Fitting a nanobody to a bacterial mRNA interferase

A surface that mixes charged and oily groups is an awkward one to bind. On this bacterial mRNA interferase, a helix rich in acidic residues lies beside a strand and a loop that carry nonpolar side chains. Covering nonpolar groups is generally favorable, but taking water away from a charge has a cost, and a binder must balance the two.

The target sequence is MGVVAKRFDVFLVNLDPTIGSEIQKTRPCVIVSPDEMNRYISTVIIAPMTTRGRIYPTRVICQFQGKDGQIVIDQIRTVDKSRLVKKIGQISQEEQREVLDILAEMFAE

The starting design, a nanobody of 126 residues, is QVQLQESGGGLVQPGGSLRLSCAASGFTFSDNRMYWVRQAPEKGLEWVSTISRSGNSTYYKDSVKGRFTVSRDNAKNTLYLQMNSLKPEDAAQYYCAKRHKHRLRYFGPLDATLYRGQGTQVTVSS

Predicted starting complex, target first:
Amino acid sequence: MGVVAKRFDVFLVNLDPTIGSEIQKTRPCVIVSPDEMNRYISTVIIAPMTTRGRIYPTRVICQFQGKDGQIVIDQIRTVDKSRLVKKIGQISQEEQREVLDILAEMFAE
Amino acid sequence: QVQLQESGGGLVQPGGSLRLSCAASGFTFSDNRMYWVRQAPEKGLEWVSTISRSGNSTYYKDSVKGRFTVSRDNAKNTLYLQMNSLKPEDAAQYYCAKRHKHRLRYFGPLDATLYRGQGTQVTVSS
């Protein structure tokens, strides 16, 4: 029974912890892995969120905590659950559907 | 065939208002996120606003937030952009757009990833 991370939760995720004088970075990320995986495996699959960059079809326009941004589906990655710092919310139902649509389209034949 | 037809552009003075409309046909409008994009002369295509399928979620480029309001009427297959407090930097050809659903277009520039109409011109001058 590890950290309770549900699909479409937004977590602050500790990416690339630093050594020495490097600044430690945390970034908001959406959990995109299914809950069956999230319950039983020590890792989750995340998509980072950003307020920067060009709009591409693999990026979902979203709003979170008063800021517009993008969910970067083309940069999904697997992280250990220990990198999940805290849950800060969940993306909207309409954003959830768009994330799933883009994942399906990106990996379709 | 996807068809998008923008209207409502014109000439306004700084601080003025315009309401753009986009008539959509050839696809299920209510199943699609819709976009407003714009292009100034000799510049690339710029994202302005996005609206969810239901119209309940709206998203804006920072420079237009608070001044522009996107909305949709799914019964009339129409997308709208209310533009208030217009500035000279808002002058551009405005396009209503939807996403291509073809895998090979997901990694190109914005103008290659969207279906858009012919556009409507917004001119802001004193």
């Amino acid at each position: 029974m590890g950290v309770v991370a549900k699909r479409f939760d937004v977590f602050l995720v500790n990416l690339d912890p630093t050594i020495g004088s490097e600044i430690q970075k945390t970034r908001p990320c959406v959990i995109v892995s299914p809950d069956e995986m999230n319950r039983y495996i020590s890792t989750v699959i995340i998509a980072p969120m950003t307020t920067r960059g060009r709009i591409y079809p693999t990026r979902v326009i979203c709003q979170f905590q008063g800021k517009d941004g993008q969910i970067v589906i083309d940069q999904i990655r697997t992280v250990d659950k220990s990198r999940l710092v805290k849950k800060i919310g969940q993306i909207s139902q309409e954003e959830q559907r768009e994330v799933l649509d883009i994942l399906a389209e990106m990996f379709a034949e | 065939q996807v068809q998008l037809q923008e209207s409502g552009g014109g000439l306004v003075q700084p601080g003025g208002s315009l309401r753009l409309s986009c008539a959509a046909s050839g696809f299920t409008f209510s199943d699609n996120r819709m976009y407003w994009v714009r292009q100034a002369p000799e510049k690339g295509l710029e994202w302005v606003s996005t609206i969810s399928r239901s119209g309940n979620s709206t998203y804006y480029k920072d420079s237009v937030k608070g001044r522009f309001t996107v909305s949709r009427d799914n019964a009339k297959n129409t997308l709208y952009l209310q533009m208030n407090s217009l500035k000279p930097e808002d002058a551009a050809q405005y396009y209503c757009a939807k996403r291509h659903k073809h895998r090979l277009r997901y990694f190109g520039p914005l103008d290659a990833t969207l279906y858009r109409g012919q556009g409507t011109q917004v001119t802001v001058s004193s």

Residues are numbered sequentially along each chain, without an antibody numbering scheme. Every edit is to the nanobody, whose binding loops are CDR1, CDR2 and CDR3. All structures and effects on binding here are computed estimates, and none has been tested by experiment.

Is G108→R, in CDR3, predicted to improve on the starting design? No, the two are roughly equal. The start has no reliably modeled position on the target, and in the mutant the arginine only grazes target Y56 and P57. So light a touch probably adds little, and the start remains the best design so far.

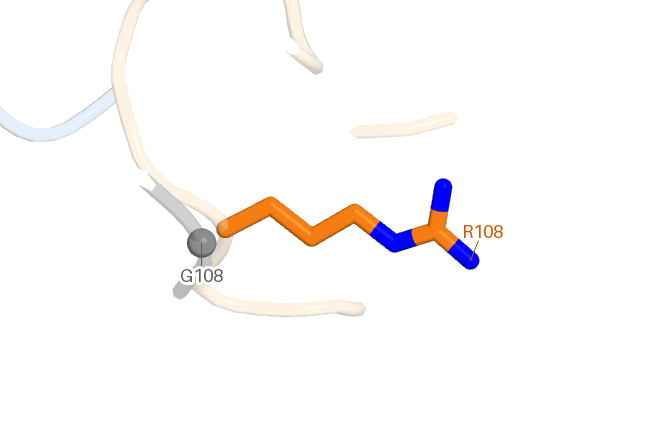
The G108→R edit, with the old side chain in gray and the new one in orange; target residues, blue in these close-ups, are here too distant to be drawn. In every panel, a dashed line is a polar contact in that particular model; the description keeps to bonds found in a majority of the models.

What is the binding verdict on R33→H, in CDR1? It is unfavorable, with weaker binding predicted. Histidine replaces a long, flexible, positive side chain with a shorter, mostly neutral ring. Neither version settles convincingly on the target, so contacts cannot explain the loss.

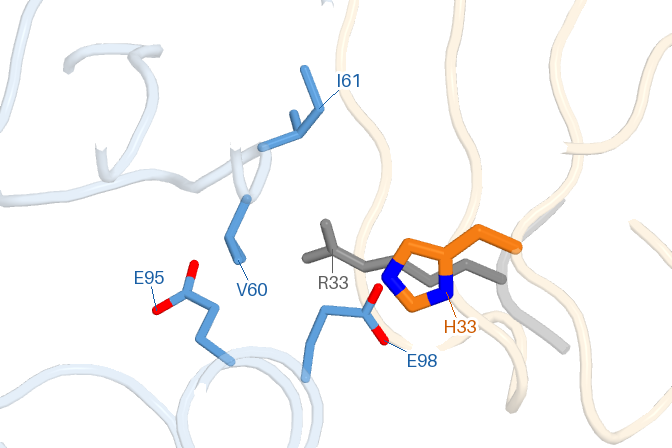
The R33→H edit with target V60, I61, E95 and E98.

How does predicted binding shift, if at all, with L110→F in CDR3? It hardly shifts. The phenylalanine rests against target I55, a reasonable pairing of nonpolar groups, but this brings no clear advantage over the uncertainly placed start. Leucine stays.

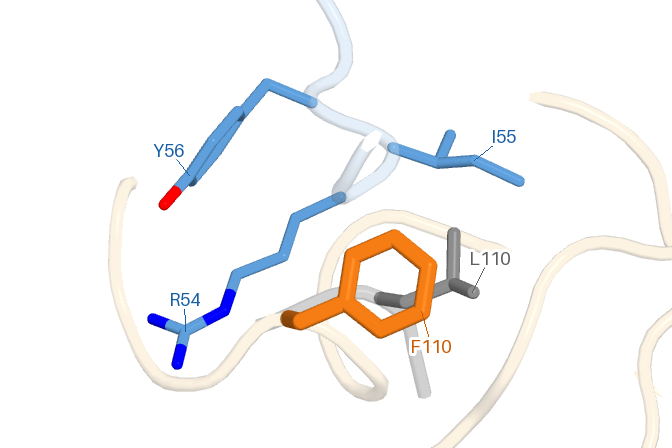
The L110→F edit with target R54, I55 and Y56.

Does T50→F, in CDR2, make a better, worse or equivalent binder? A worse one, by prediction. A large ring may be hard to fit where a small threonine sits, though neither design is placed securely enough to show this.

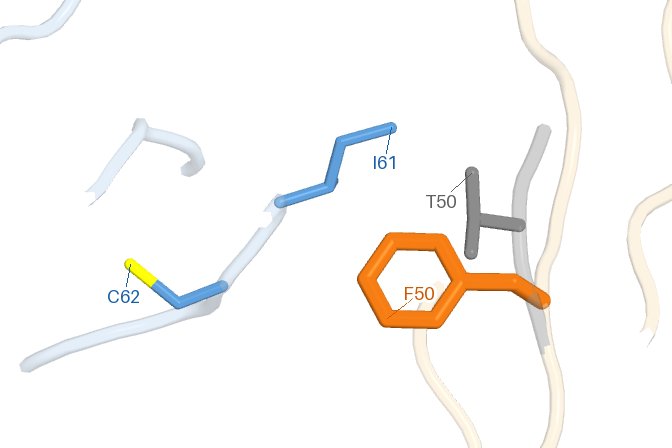
The T50→F edit with target I61 and C62.

Is R33→M expected to be an improvement on the best design so far? No, it comes out about even. Methionine lies against target E98, whereas the arginine's partners are still undefined. Since it keeps a flexible chain and drops the charge, shape may matter more than charge here. The edit is not carried forward.

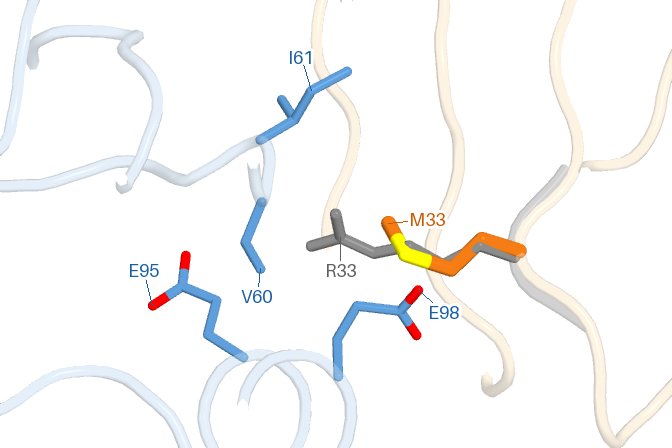
The R33→M edit with target V60, I61, E95 and E98.

What is the verdict on S52→R, in CDR2? Unfavorable, as modeled binding weakens. Arginine might seem a natural partner for an acidic target, but it needs far more room than serine. The docking stays uncertain, so the cause is unresolved.

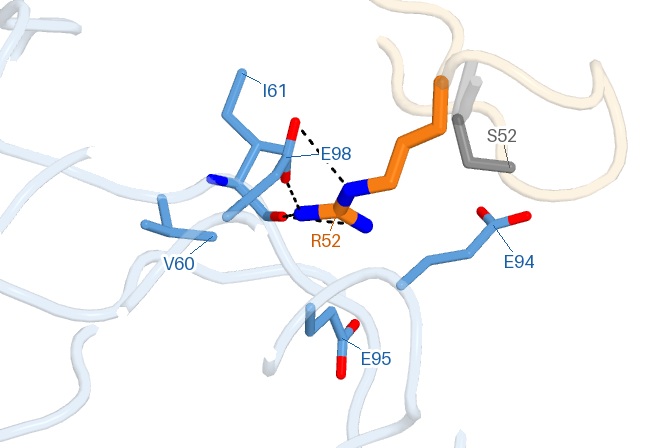
The S52→R edit with target V60, I61, E94, E95 and E98.

Which way, if any, does Y59→W in CDR2 move binding? The prediction stays about where it was. One aromatic side chain replaces another, and neither gives a dependable arrangement on the target. Tyrosine is retained.

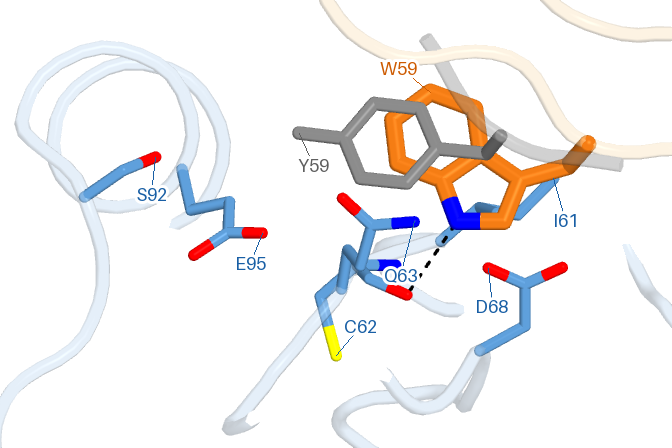
The Y59→W edit with target I61, C62, Q63, D68, S92 and E95.

Is the Y59→P mutant better, worse or equivalent? It is predicted to be worse. Proline removes the aromatic ring and restricts the backbone. Either could hurt, but there are no trustworthy contacts before or after to separate the two.

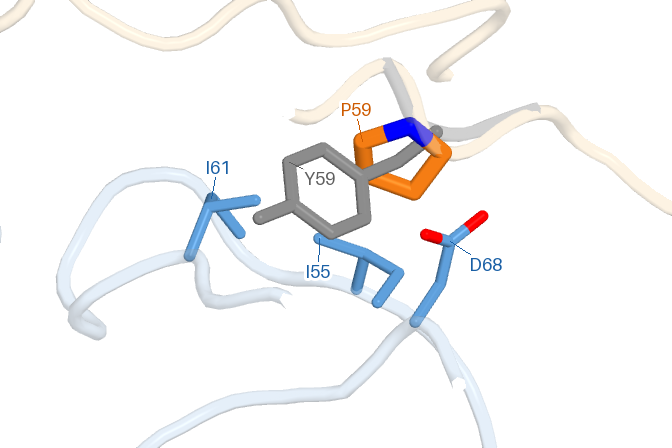
The Y59→P edit with target I55, I61 and D68, the old binder laid onto the new pose.

Is S54→L, in CDR2, predicted to improve on the best design so far? Yes, it is an improvement. The nanobody now has a definable position on the target, yet the leucine makes no consistent contact there. Contacts therefore do not explain the gain, which might come indirectly through the shape of the loop. This mutant becomes the best design so far.

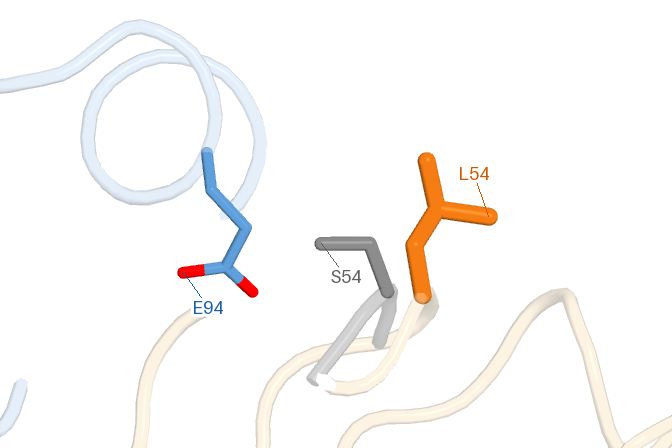
The S54→L edit with target E94.

What is the binding verdict on L104→F, in CDR3? It is indifferent, with no real change predicted. Leucine already meets target P57, E105 and M106, and phenylalanine keeps these and adds T58. Elsewhere, binder Y35 reaches target I61, and binder L110 forms a hydrogen bond with target I55, backbone to backbone. The extra contacts bring no evident benefit, and leucine stays.

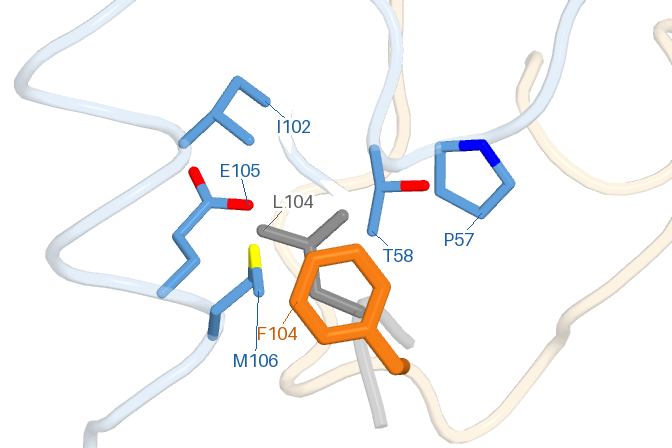
The L104→F edit with target P57, T58, I102, E105 and M106.

How does binding shift, if at all, with R33→Y? It is predicted to fall sharply. In the best design so far, the arginine donates a hydrogen bond to the backbone of target I61, forms a salt bridge with target E94 and lies along E94 and E98. With tyrosine, the nanobody no longer finds a reliable position. A rigid ring probably cannot follow the path of the flexible arginine, which agrees with the histidine result.

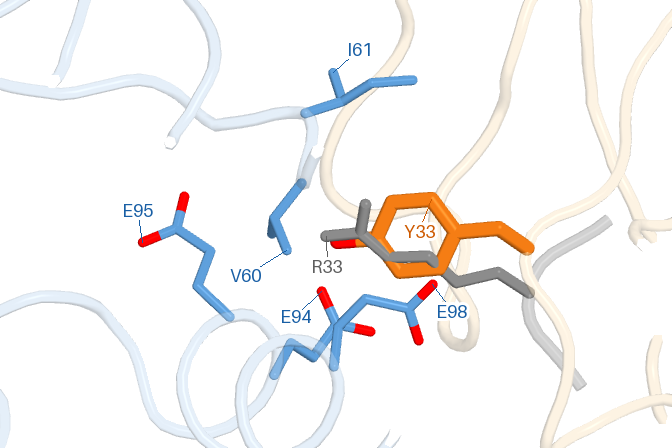
The R33→Y edit with target V60, I61, E94, E95 and E98.

Does T113→W, in CDR3, give a better, worse or equivalent binder? A better one, as modeled. Threonine touches only target P57, while tryptophan spreads across I55, Y56 and P57, and binder F107 also comes against target Y56. The broad ring plausibly shields more of this largely nonpolar loop from water. The edit joins S54→L in the best design so far.

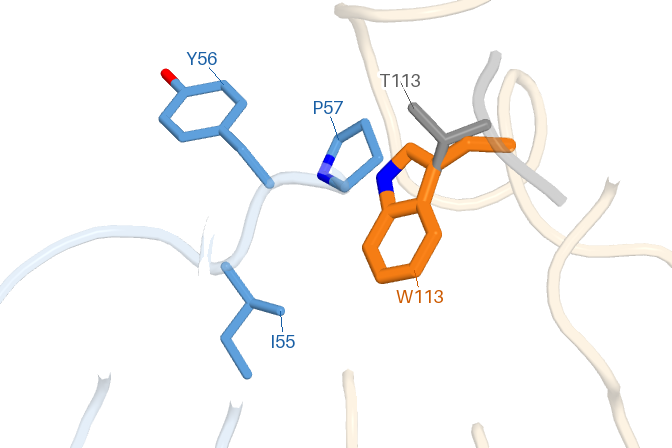
The T113→W edit with target I55, Y56 and P57.

On this background, is Y59→P predicted to be an improvement? No, it is a step backward. Tyrosine lies across target I61, C62, Q63 and D68 and hydrogen bonds to E95, but proline keeps only I61. Binder R33 loses its bond to the target I61 backbone and switches its salt bridge from target E94 to E98, while binder R99 loses its bridge to E98. New contacts from binder T50 to target I61 and binder R53 to target E98 do not compensate. With tryptophan tolerated earlier, position 59 appears to need a broad aromatic face.

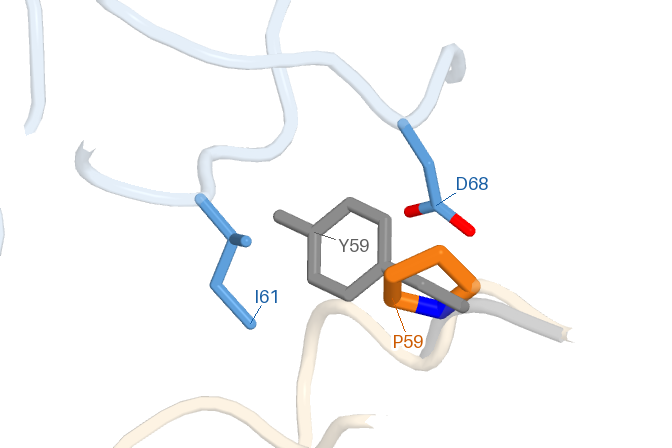
The Y59→P edit with target I61 and D68, the old binder laid onto the new pose.

What is the verdict on Y106→F, in CDR3? Indifferent, since computed binding is about the same. Both rings contact target P57, T58 and M106, and phenylalanine adds E105. Binder D31 also gains a salt bridge with target R97, and the backbone of binder R53 bonds to target E94. The tyrosine hydroxyl seems dispensable, but removing it offers no clear gain and the edit is not kept.

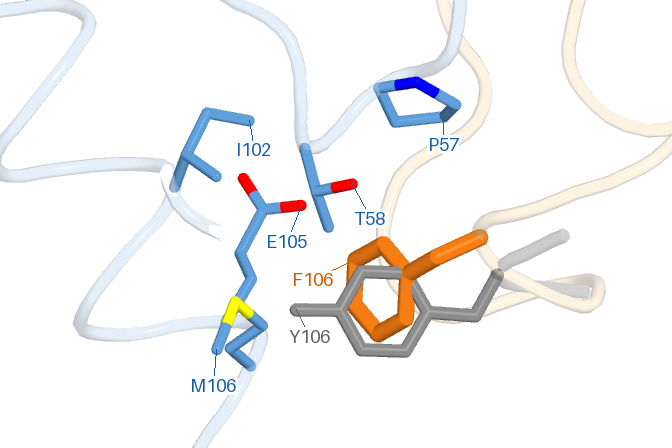
The Y106→F edit with target P57, T58, I102, E105 and M106.

Which way, if any, does R33→W move binding? It moves downward in the prediction. Tryptophan lies against target E94, E95 and E98, but lacks the arginine's salt bridge to E94 and its hydrogen bond to the I61 backbone. Added contacts from binder T50 to target I61 and binder F107 to target P57 do not make up the difference. Histidine, tyrosine and tryptophan all lose ground where methionine held level, suggesting that this position suits a slender, flexible chain.

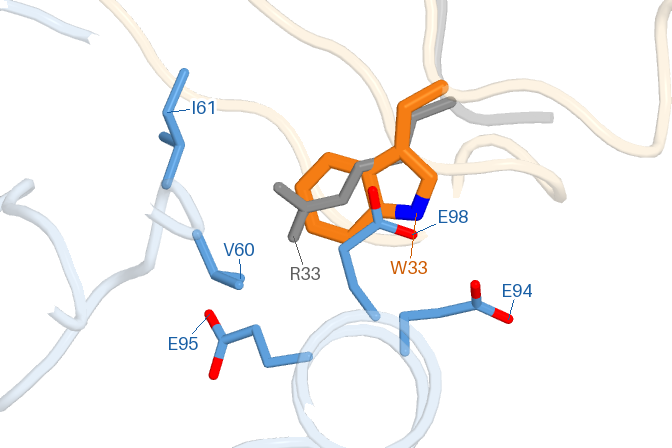
The R33→W edit with target V60, I61, E94, E95 and E98.

Does S57→D, in CDR2, leave the binder better, worse or equivalent? It is predicted to be better. Serine has no lasting target contact, while aspartate hydrogen bonds to target S92, despite sitting near the like charges of E94 and E95. Binder S52 and the backbone of binder R53 gain hydrogen bonds to target E94, and binder T50 meets target I61. Salt bridges from binder R33 to target E94 and binder R99 to target E98 are lost. A closer fit of CDR2 may outweigh both these losses and the repulsion. The edit is carried into the best design so far.

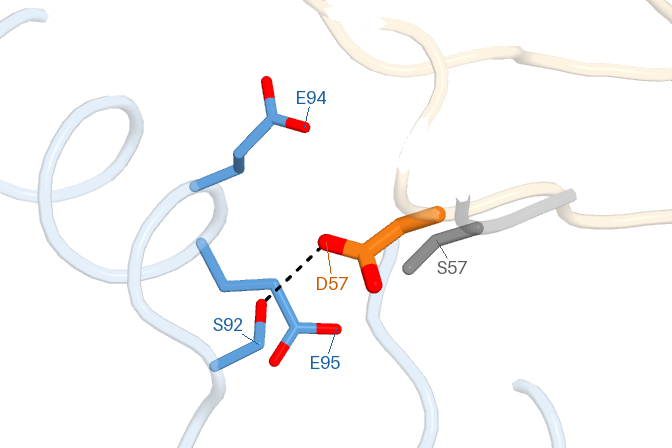
The S57→D edit with target S92, E94 and E95.

Is R53→Y, in CDR2, predicted to improve on that design? Yes, it is a step forward. Arginine forms salt bridges with target E98 and D101 but sits close to the positive target R97. Tyrosine keeps the backbone bond to target E94, lies along E94, R97 and E98, and hydrogen bonds to E98 and D101. A neutral ring with a hydroxyl probably suits this mixed patch because it serves both acids without repelling R97. The edit is kept.

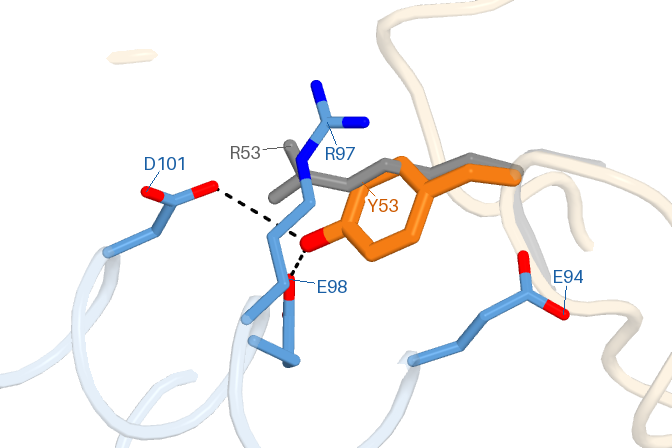
The R53→Y edit with target E94, R97, E98 and D101.

The best design overall combines R53→Y, S54→L, S57→D and T113→W. It is predicted to bind far better than the start, and its interface is modeled with confidence.

Its sequence is QVQLQESGGGLVQPGGSLRLSCAASGFTFSDNRMYWVRQAPEKGLEWVSTISYLGNDTYYKDSVKGRFTVSRDNAKNTLYLQMNSLKPEDAAQYYCAKRHKHRLRYFGPLDAWLYRGQGTQVTVSS

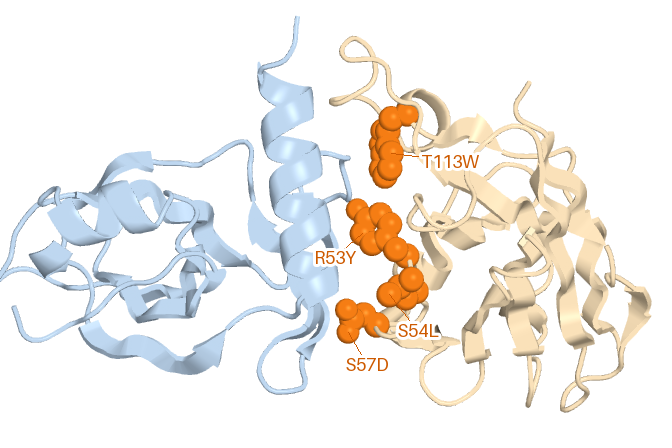
The whole final complex, with the target in pale blue, the binder in pale orange and the side chains that differ from the start as orange spheres.

Along the target's acidic helix, the predictions favor a CDR2 rich in hydrogen bonds. Binder S52, Y53, L54 and N56 all bond to target E94, with L54 now in contact and bonding through its backbone. The preferred choices are tyrosine at binder position 53, leucine at 54 and an aspartate at 57 that reaches target S92. Salt bridges accompany these, from binder D31, K65 and R99 to target R97, D68 and E105 respectively, although no mutant tests them individually.

Over the target's loop and strand, the predictions favor broad aromatic side chains at particular places: binder W113 across target I55, Y56 and P57, and binder Y59 across target I61 to Q63. Binder W47 and T50 help to cover target I61, and binder position 33 does best with a flexible chain such as arginine, which reaches the I61 backbone. Rings are no general remedy, since phenylalanine at binder position 104, 106 or 110 changes little. The edits to avoid, on these predictions, are an aromatic ring at 33, phenylalanine at 50, arginine at 52 and proline at 59.